The starting design is a 92-residue minibinder that rests two of its helices against the target, a yeast cell wall synthesis Kre9/Knh1-like N-terminal domain-containing protein from Agaricineae. All structures and outcomes here come from computation, with none measured by experiment.

Target sequence: MRAAVALLAFASSAFAYTVTFPGQNQPWGDSGSNKLTWTKVSTDKQNFTVVLDNQSISGFTPQVLAALVDGASGSTDLNPPNPGWQDGSGYRINLVQDENNLSTIYAQSTQFDIKPSNGSSSTTSKKCDSFFFP

Starting design: QSELERFLDELERLIDRRLIREFVRTLRRLDERFGELSEEFSQFFRLARQFLRFYDRHDGDPSKPALVEQTFNNFAYLFRRFRRQVERALRQ

Here is the predicted structure of the unmutated complex.
Amino acid sequence: MRAAVALLAFASSAFAYTVTFPGQNQPWGDSGSNKLTWTKVSTDKQNFTVVLDNQSISGFTPQVLAALVDGASGSTDLNPPNPGWQDGSGYRINLVQDENNLSTIYAQSTQFDIKPSNGSSSTTSKKCDSFFFP
Amino acid sequence: QSELERFLDELERLIDRRLIREFVRTLRRLDERFGELSEEFSQFFRLARQFLRFYDRHDGDPSKPALVEQTFNNFAYLFRRFRRQVERALRQ
């Protein structure tokens, strides 16, 4: 049911926001801030709230990561919630109207992982690009 | 209007000084004074009320230590775009 609802929302967004990172095979790290990227069309709403969710975890409470994000910017950095990013699978980002309207989804990422960051001591190889190169 | 401009000037000063609590108080007064009377700026006042509800919900929440500050910065950017729109409208 929820996967079907998510697919319908994504299909209806052919002229709407699209999350471009993170996603399947484009994981987040578990240390420091993580980047969110998206595209929009001119008729999309001007701002949104970013919510982290995980339907694979029973009782997971959706986490608001940022509010009033300017949709025209195309990217933002997101700070970890307390006590930090939790490693795992089955995460999704929802771009929603606001935290009181979580069912008004403008866009949803594909499922992604949060994995240990390899650059905890040195990150110089990562700053050349943001690629997912195992 | 001259009173609207004084509110916008004060809000801008509070953004520059990073006085979030005072900014919220002043924004609430602006919304009370003009929010129902200003149809031409209704999108801004909907946005302002969205921020005020966010602040009321999250002020003092230790679970996301940067969330309130980041959201304030996001709103400040949108506020400055609105202010430029007001200034253009007042010039005609």
């Amino acid at each position: 049911m929820r996967a079907a609802v998510a697919l319908l929302a994504f299909a209806s967004s052919a002229f709407a926001y699209t999350v471009t990172f993170p996603g399947q095979n484009q994981p987040w790290g578990d240390s420091g801030s993580n980047k969110l990227t998206w595209t929009k069309v001119s008729t999309d709403k001007q701002n949104f709230t970013v919510v982290l969710d995980n339907q694979s975890i029973s009782g997971f409470t959706p986490q608001v990561l940022a509010a009033l994000v300017d949709g025209a910017s195309g990217s933002t950095d997101l700070n970890p919630p307390n006590p930090g990013w939790q490693d795992g699978s089955g995460y999704r980002i929802n771009l929603v109207q606001d935290e009181n309207n979580l069912s008004t989804i403008y866009a949803q990422s594909t499922q992604f992982d949060i994995k240990p960051s390899n650059g905890s001591s040195s990150t110089t190889s990562k700053k050349c690009d943001s690629f997912f190169f195992p | 209007q001259s009173e609207l401009e004084r509110f916008l000037d004060e809000l801008e000063r509070l953004i520059d000084r990073r006085l979030i609590r005072e900014f919220v108080r002043t924004l609430r007064r602006l919304d009370e004074r003009f929010g129902e009377l200003s149809e031409e700026f209704s999108q801004f006042f909907r946005l302002a009320r969205q921020f005020l509800r966010f602040y009321d919900r999250h002020d003092g929440d230790p679970s996301k230590p940067a969330l309130v500050e980041q959201t304030f910065n996001n709103f400040a950017y949108l506020f400055r775009r609105f202010r430029r729109q007001v200034e253009r409208a007042l010039r005609q």

The binder's helices 3 and 4 meet over a target loop running from A67 to D70. Binder residues Q50, F51, T71, N74, F75 and L78 gather around the target's L68, while binder N74 also hydrogen bonds to the backbone of target A67. Two salt bridges flank this patch: binder R57 pairs with target E99, and binder R81 with target D70. Each variant below makes swaps in the binder and is compared with the baseline, the best design up to that point.

We begin with N74Y and Y77H, and predicted binding worsens sharply. In the baseline, binder N74 bonds to the backbone of target A67 and leans on L68, while binder Y77 lies against target D70. The variant has no reliable pose, so its new contacts are unknown. A tyrosine ring may be too large for the asparagine's place.

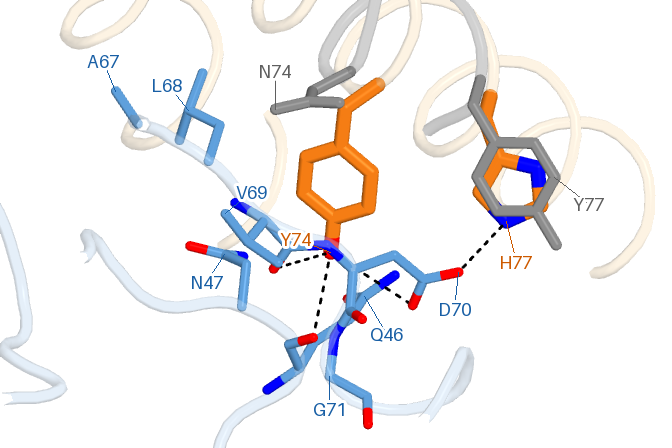
N74Y and Y77H near target A67, L68 and D70, with old side chains in gray, new ones in orange and target residues in blue. Here and below, any dashes link polar atoms that lie close in one sampled model; only those that persist from model to model count as bonds in the text.

The L47M and R81K variant is predicted to bind the target better. Binder L47 only grazed target N47 and L68, whereas the longer, flexible methionine settles against L68. Binder K81 keeps the salt bridge to target D70. Elsewhere, binder Q70 picks up target A66, and binder Q50 lets go of L68 and the Q97 backbone. Improved hydrophobic packing is a plausible cause, though the swaps cannot be separated. Both enter the baseline.

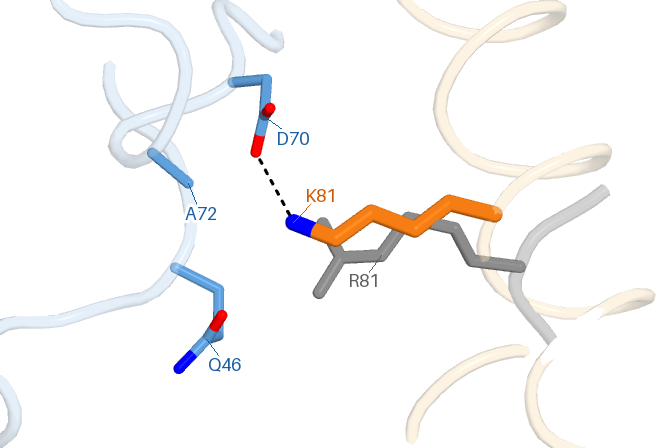
R81K beside target Q46, D70 and A72.

Next come R57K and K81R. Predicted verdict: a loss. Binder K57 still pairs with target E99 and bonds to N100, and the restored R81 still pairs with target D70. These contacts do not explain the decline, but they show that keeping a charge need not make two residues interchangeable.

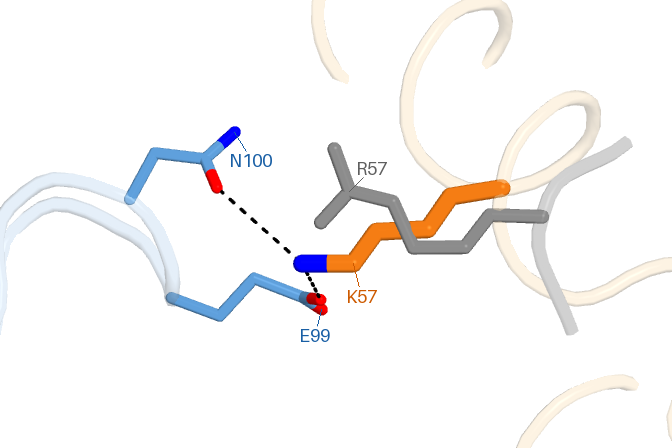
R57K beside target E99 and N100.

With R57N and L78Y, predicted binding falls steeply. The short, neutral asparagine hydrogen bonds to target E99 but gives up the salt bridge and the bond to N100. Binder Y78 touches target L68 and D70 as the leucine did, yet binder M47 leaves L68 and binder K81 loses D70. Having neither flanking salt bridge is likely costly.

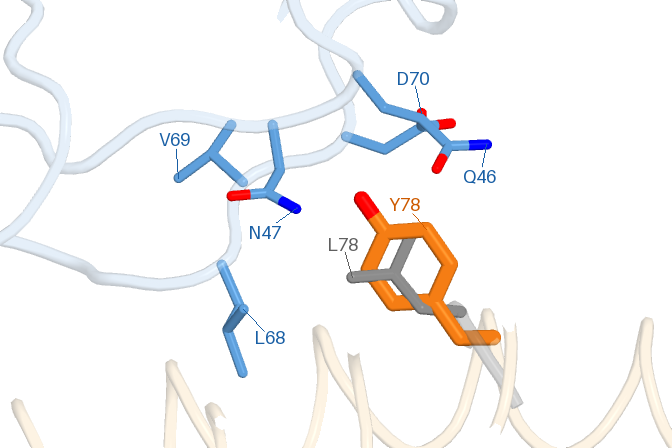
L78Y among target Q46, N47, L68 and D70.

The P62K and K81P variant is expected to bind worse. In the binder's loop, K62 makes a backbone hydrogen bond to target N82, which the proline hardly reached. In helix 4, however, P81 cannot pair with target D70, and binder Q70, T71 and L78 each lose a contact. Proline lacks the backbone NH that a helix uses, so it may disturb more than its own position.

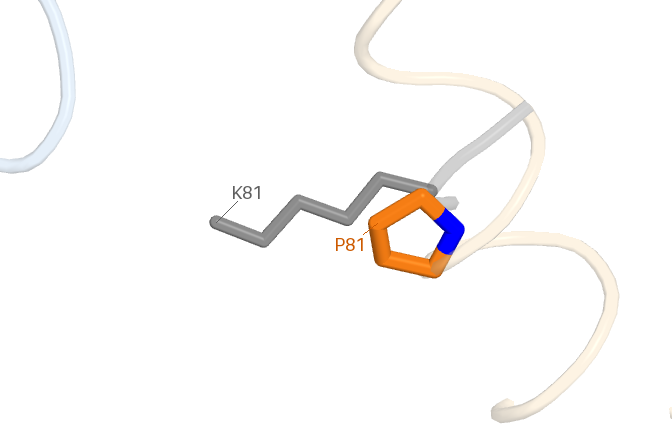
K81P, with the old binder laid onto the new pose and no target residue close enough to draw.

Now take Y77I and K81Y. Predicted verdict: a large loss. Binder I77 still rests on target D70, but Y81 finds no stable partner, and binder M47 slips off target L68. The aspartate is left without its positive counterpart, which probably contributes.

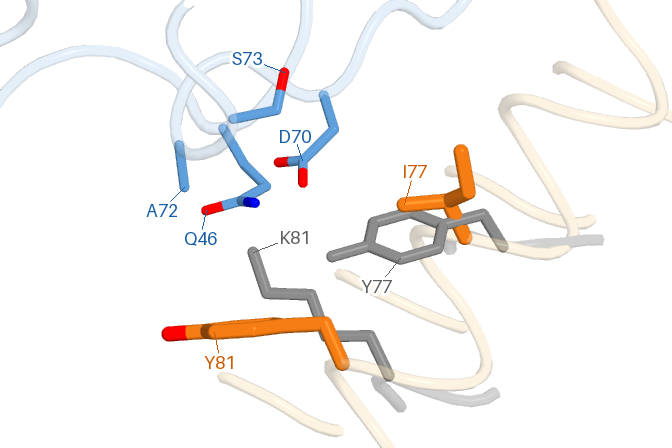
Y77I and K81Y near target Q46, D70, A72 and S73.

For Q70I and T71P, modelled binding is far worse, and no dependable pose emerges. In the baseline, binder Q70 and T71 hydrogen bond to the backbones of target D77 and A67 respectively, and together cover target A66 through L68. Neither new side chain can make such bonds, and a proline in the middle of helix 4 may also bend it.

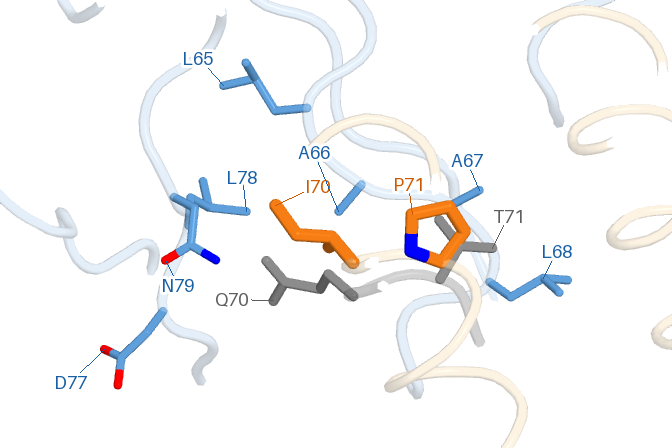
Q70I and T71P near target A66, A67, L68 and D77.

The F51I and Q70E variant is predicted to bind much worse, again without a trustworthy pose. Binder F51 had packed against target L68, and isoleucine offers a shorter reach. Glutamate has nearly the shape of binder Q70 but cannot donate a hydrogen bond to the backbone of target D77. Either change could be responsible.

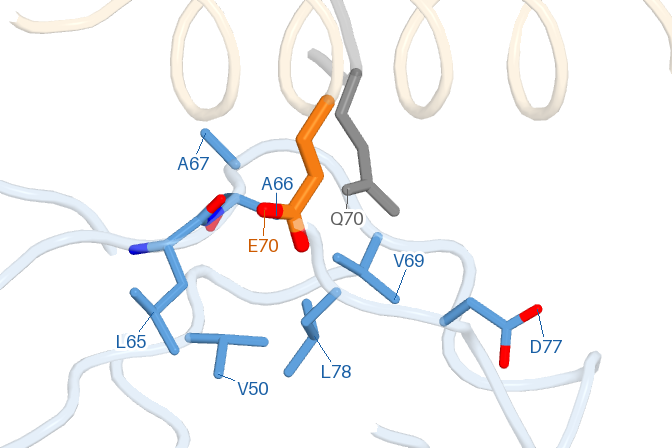
Q70E near target A66, A67 and D77, with the variant laid onto the earlier design's pose.

Consider F54M and R57E. Predicted verdict: a loss. Binder M54 keeps the phenylalanine's contact with target A67 and adds E99. Binder E57, though, places a negative charge beside target E99, where arginine had formed a salt bridge. Binder H58 also loses its hold on E99, and binder F51 leaves target L68. Repulsion is a reasonable explanation.

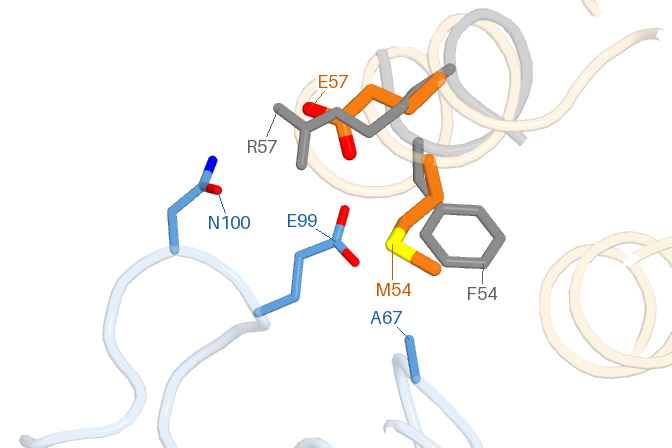
F54M and R57E beside target A67, E99 and N100.

When the swaps are F51Q and R57H, predicted binding worsens greatly. The pose is too uncertain to read, so we can reason only from what is removed. Glutamine replaces a hydrophobic ring against target L68. Histidine is shorter than arginine and mostly uncharged at neutral pH, so it seems a poor partner for target E99.

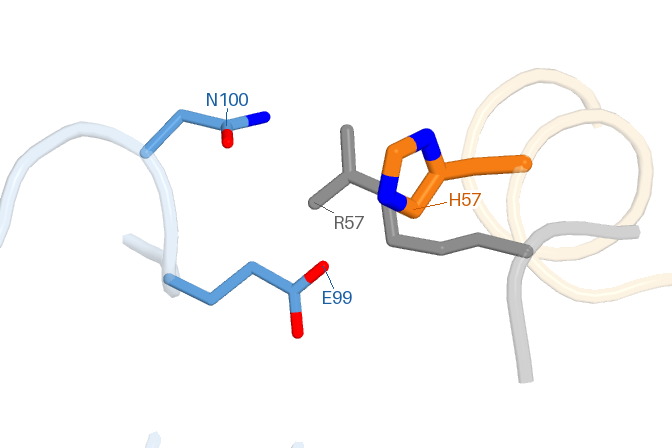
R57H near target E99 and N100, with the variant laid onto the earlier design's pose.

The F54S and N74W variant is computed to bind far worse, and it too lacks a credible pose. Serine removes the ring that covered target A67. Tryptophan replaces the small amide that bonded to the A67 backbone and fitted against target L68 and V69. Both large aromatics tried at binder position 74 accompany this result, suggesting limited room there.

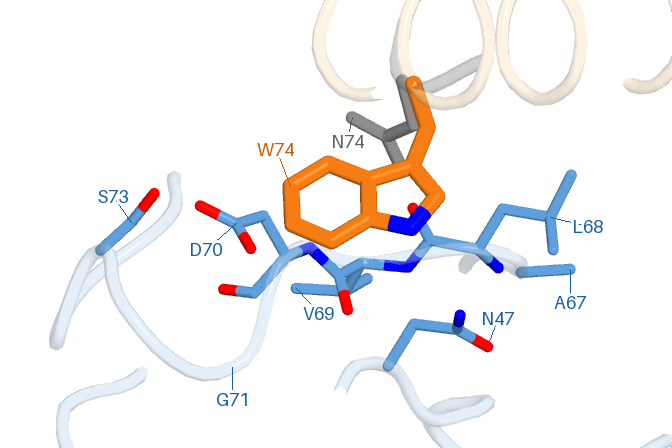
N74W near target A67, L68 and V69, with the variant laid onto the earlier design's pose.

On to Q50K and Q70F. Predicted verdict: a loss. Binder K50 only brushes target Q97 and D98, so its charge finds no firm partner. Binder F70 packs against target A66 and L78 but gives up the bond to the backbone of target D77. The added packing may not repay that polar contact.

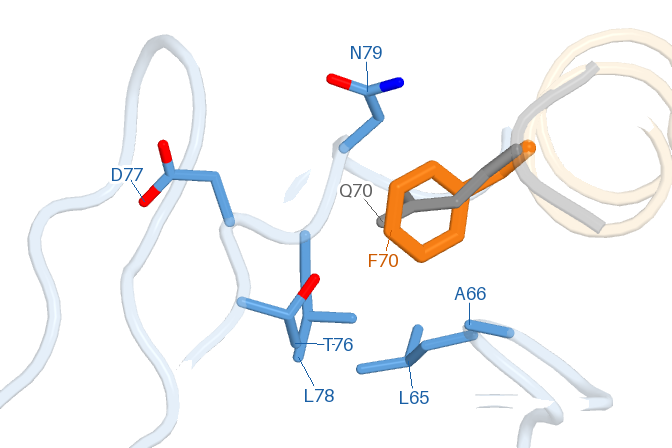
Q70F among target A66, D77, L78 and N79.

With A66V and L67V, predicted binding worsens. Binder V66 reaches target N79, which alanine scarcely touched. Binder V67 keeps target V64 and L65 but loses the leucine's contact with A66 on the same strand. Valine branches close to the backbone and suits helices poorly, so two in a row may also strain helix 4.

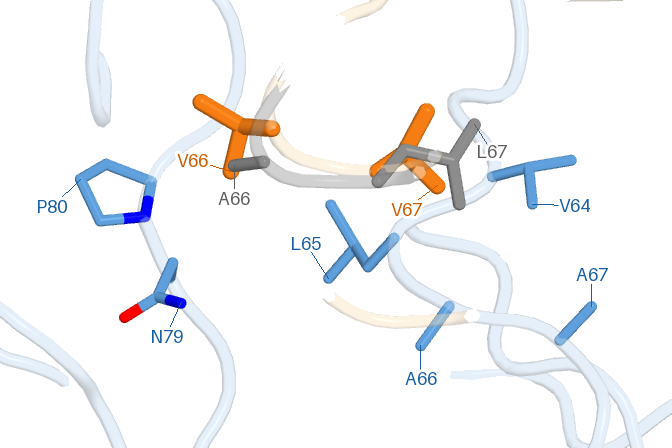
A66V and L67V facing target V64, L65, A66, N79 and P80.

The P62A and L78Y variant is expected to bind much worse. Binder position 62 stays only marginally in touch with target N82. Binder Y78 hydrogen bonds to target Q46 and abandons the leucine's packing on L68 and D70. Both variants carrying this tyrosine fare badly, with different contacts, which suggests leucine fits the site better.

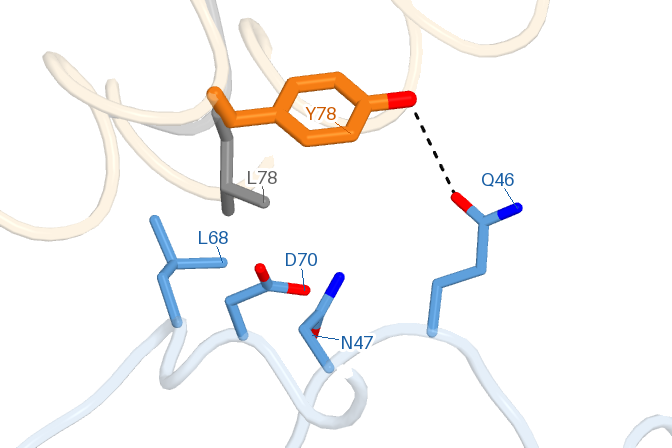
L78Y near target Q46, N47, L68 and D70.

The next pair is M47Y and K81E. Predicted verdict: a large loss. Binder Y47 trades target L68 for a hydrogen bond to Q46 and packing on N47. Binder E81 makes no lasting contact, as one might expect of an acid replacing the partner of target D70. Binder L78 also loses target L68 and D70, thinning the central patch further.

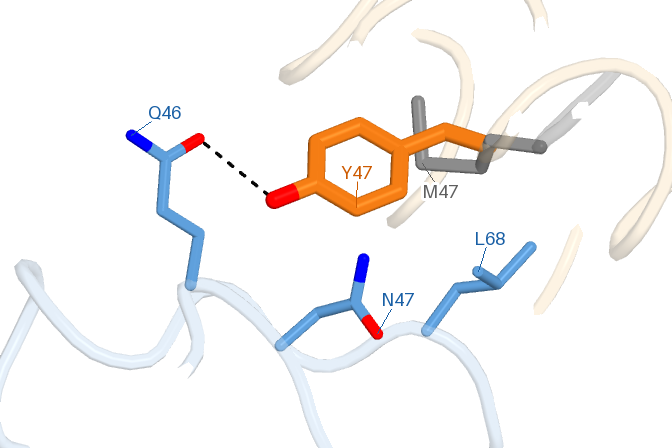
M47Y beside target Q46, N47 and L68.

Pairing M47Y with Y77F gives a steep fall in predicted binding. Binder Y47 again leaves target L68, this time bonding to and resting on N47. Binder F77 still packs on target D70, while binder Q70 loses target A66. Since position 81 is unchanged here, suspicion falls on Y47, although the missing hydroxyl at 77 could matter too.

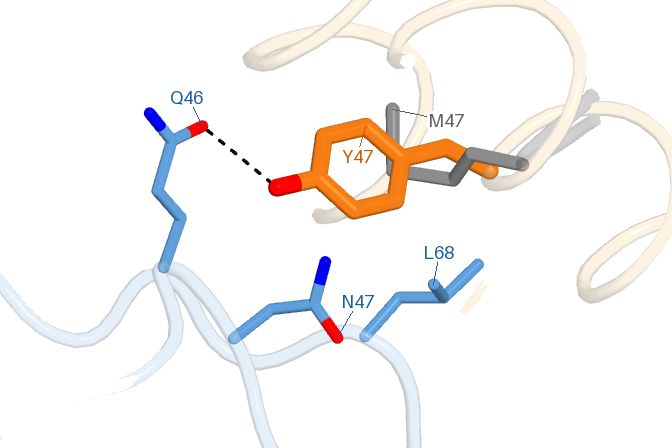
M47Y, from the variant with Y77F, beside target Q46, N47 and L68.

The Q50E and A66N variant is predicted to bind better. Where binder A66 was almost out of reach, asparagine packs on target N79 and hydrogen bonds to the backbone of P80. Binder F54 also gains target E99. Binder E50 sits near the like charge of target D98, which would ordinarily be unfavorable. The new backbone bond is thus the likelier source of the gain, though it is not tested alone. Both swaps join the baseline.

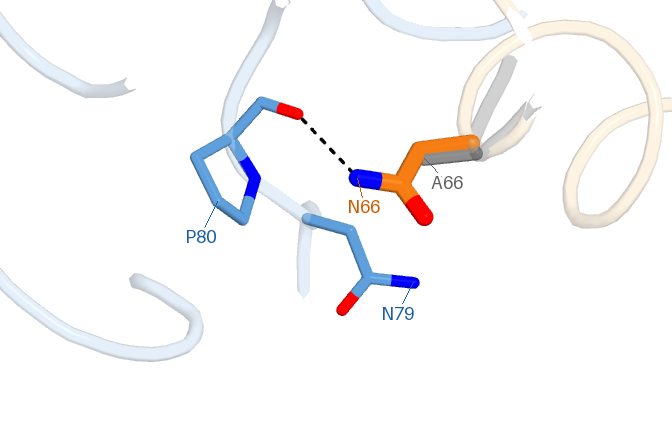
A66N beside target N79 and P80.

Then come L52I and S63G. Predicted verdict: a large loss. Binder position 52 has no steady contact before or after, and position 63 merely skims target N82 in both. Yet binder N66 loses target N79 and P80, and binder L67 loses target A66. The effect may be indirect, with glycine loosening the loop before helix 4 or isoleucine altering the binder's own packing.

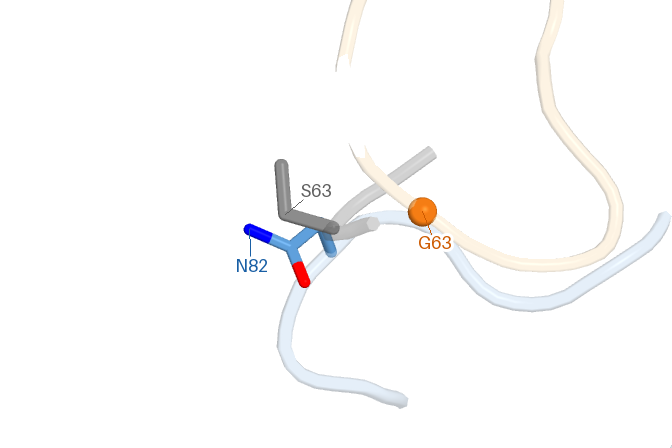
S63G near target N82, with the old binder laid onto the new pose.

With F7I, F54L and P65R together, predicted binding improves. Binder positions 7 and 65 make no steady target contact in either form. Binder L54 keeps target E99 but releases A67. Elsewhere, binder E50 gains target L68 and binder S63 gains N82, while binder F51, H58 and L78 each shed a packing contact. This mixed exchange does not clearly explain the gain. All three swaps are kept.

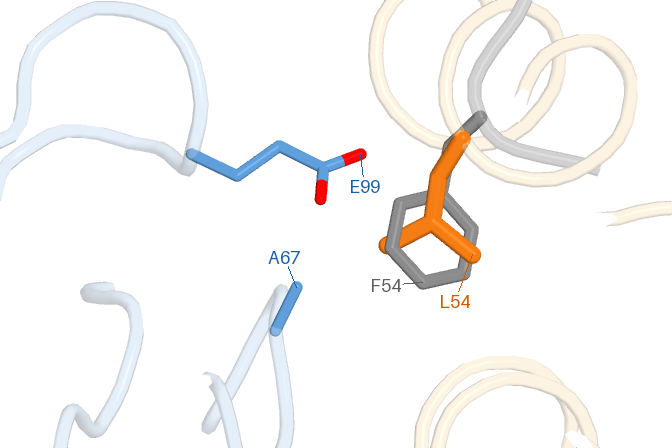
F54L near target A67 and E99.

That last variant is the best overall. It carries F7I, L47M, Q50E, F54L, P65R, A66N and R81K, has a confidently modelled interface, and is predicted to bind far better than the start.

Final design: QSELERILDELERLIDRRLIREFVRTLRRLDERFGELSEEFSQFFRMAREFLRLYDRHDGDPSKRNLVEQTFNNFAYLFRKFRRQVERALRQ

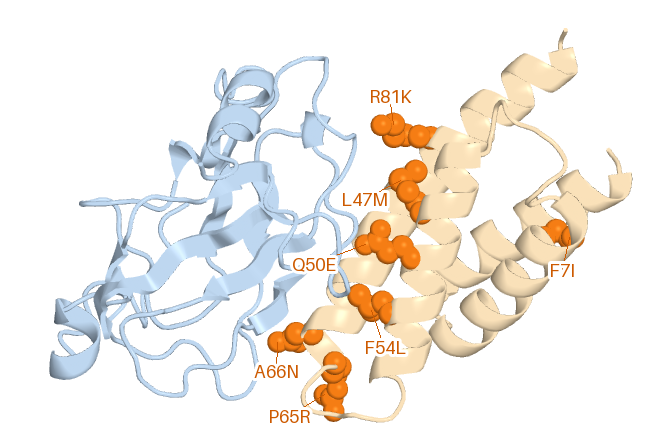
The whole final complex, with the target in pale blue, the binder in pale orange and side chains that differ from the start as orange spheres.

What the predictions favor is a snug, mostly hydrophobic surround for target L68, supplied by binder M47, F75 and L78 with help from T71 and N74. Binder L67 extends that packing to target V64 and A66. Around this center they favor modest polar side chains: binder T71 and N74 bond to the backbone of target A67, binder N66 to that of P80, and binder Q70 ends up bonded to target N79. At the flanks they favor positive charge, with binder R57 at target E99, supported by H58, and binder K81 at target D70, next to binder Y77.

The predictions disfavor aromatic rings at binder positions 47, 70, 74 and 78, neutral or acidic residues at 57 and 81, and prolines introduced at 71 or 81. They also counsel caution in replacing binder F51, S63 or Y77. Because every variant combines swaps, these preferences are inferences, strongest where several variants agree.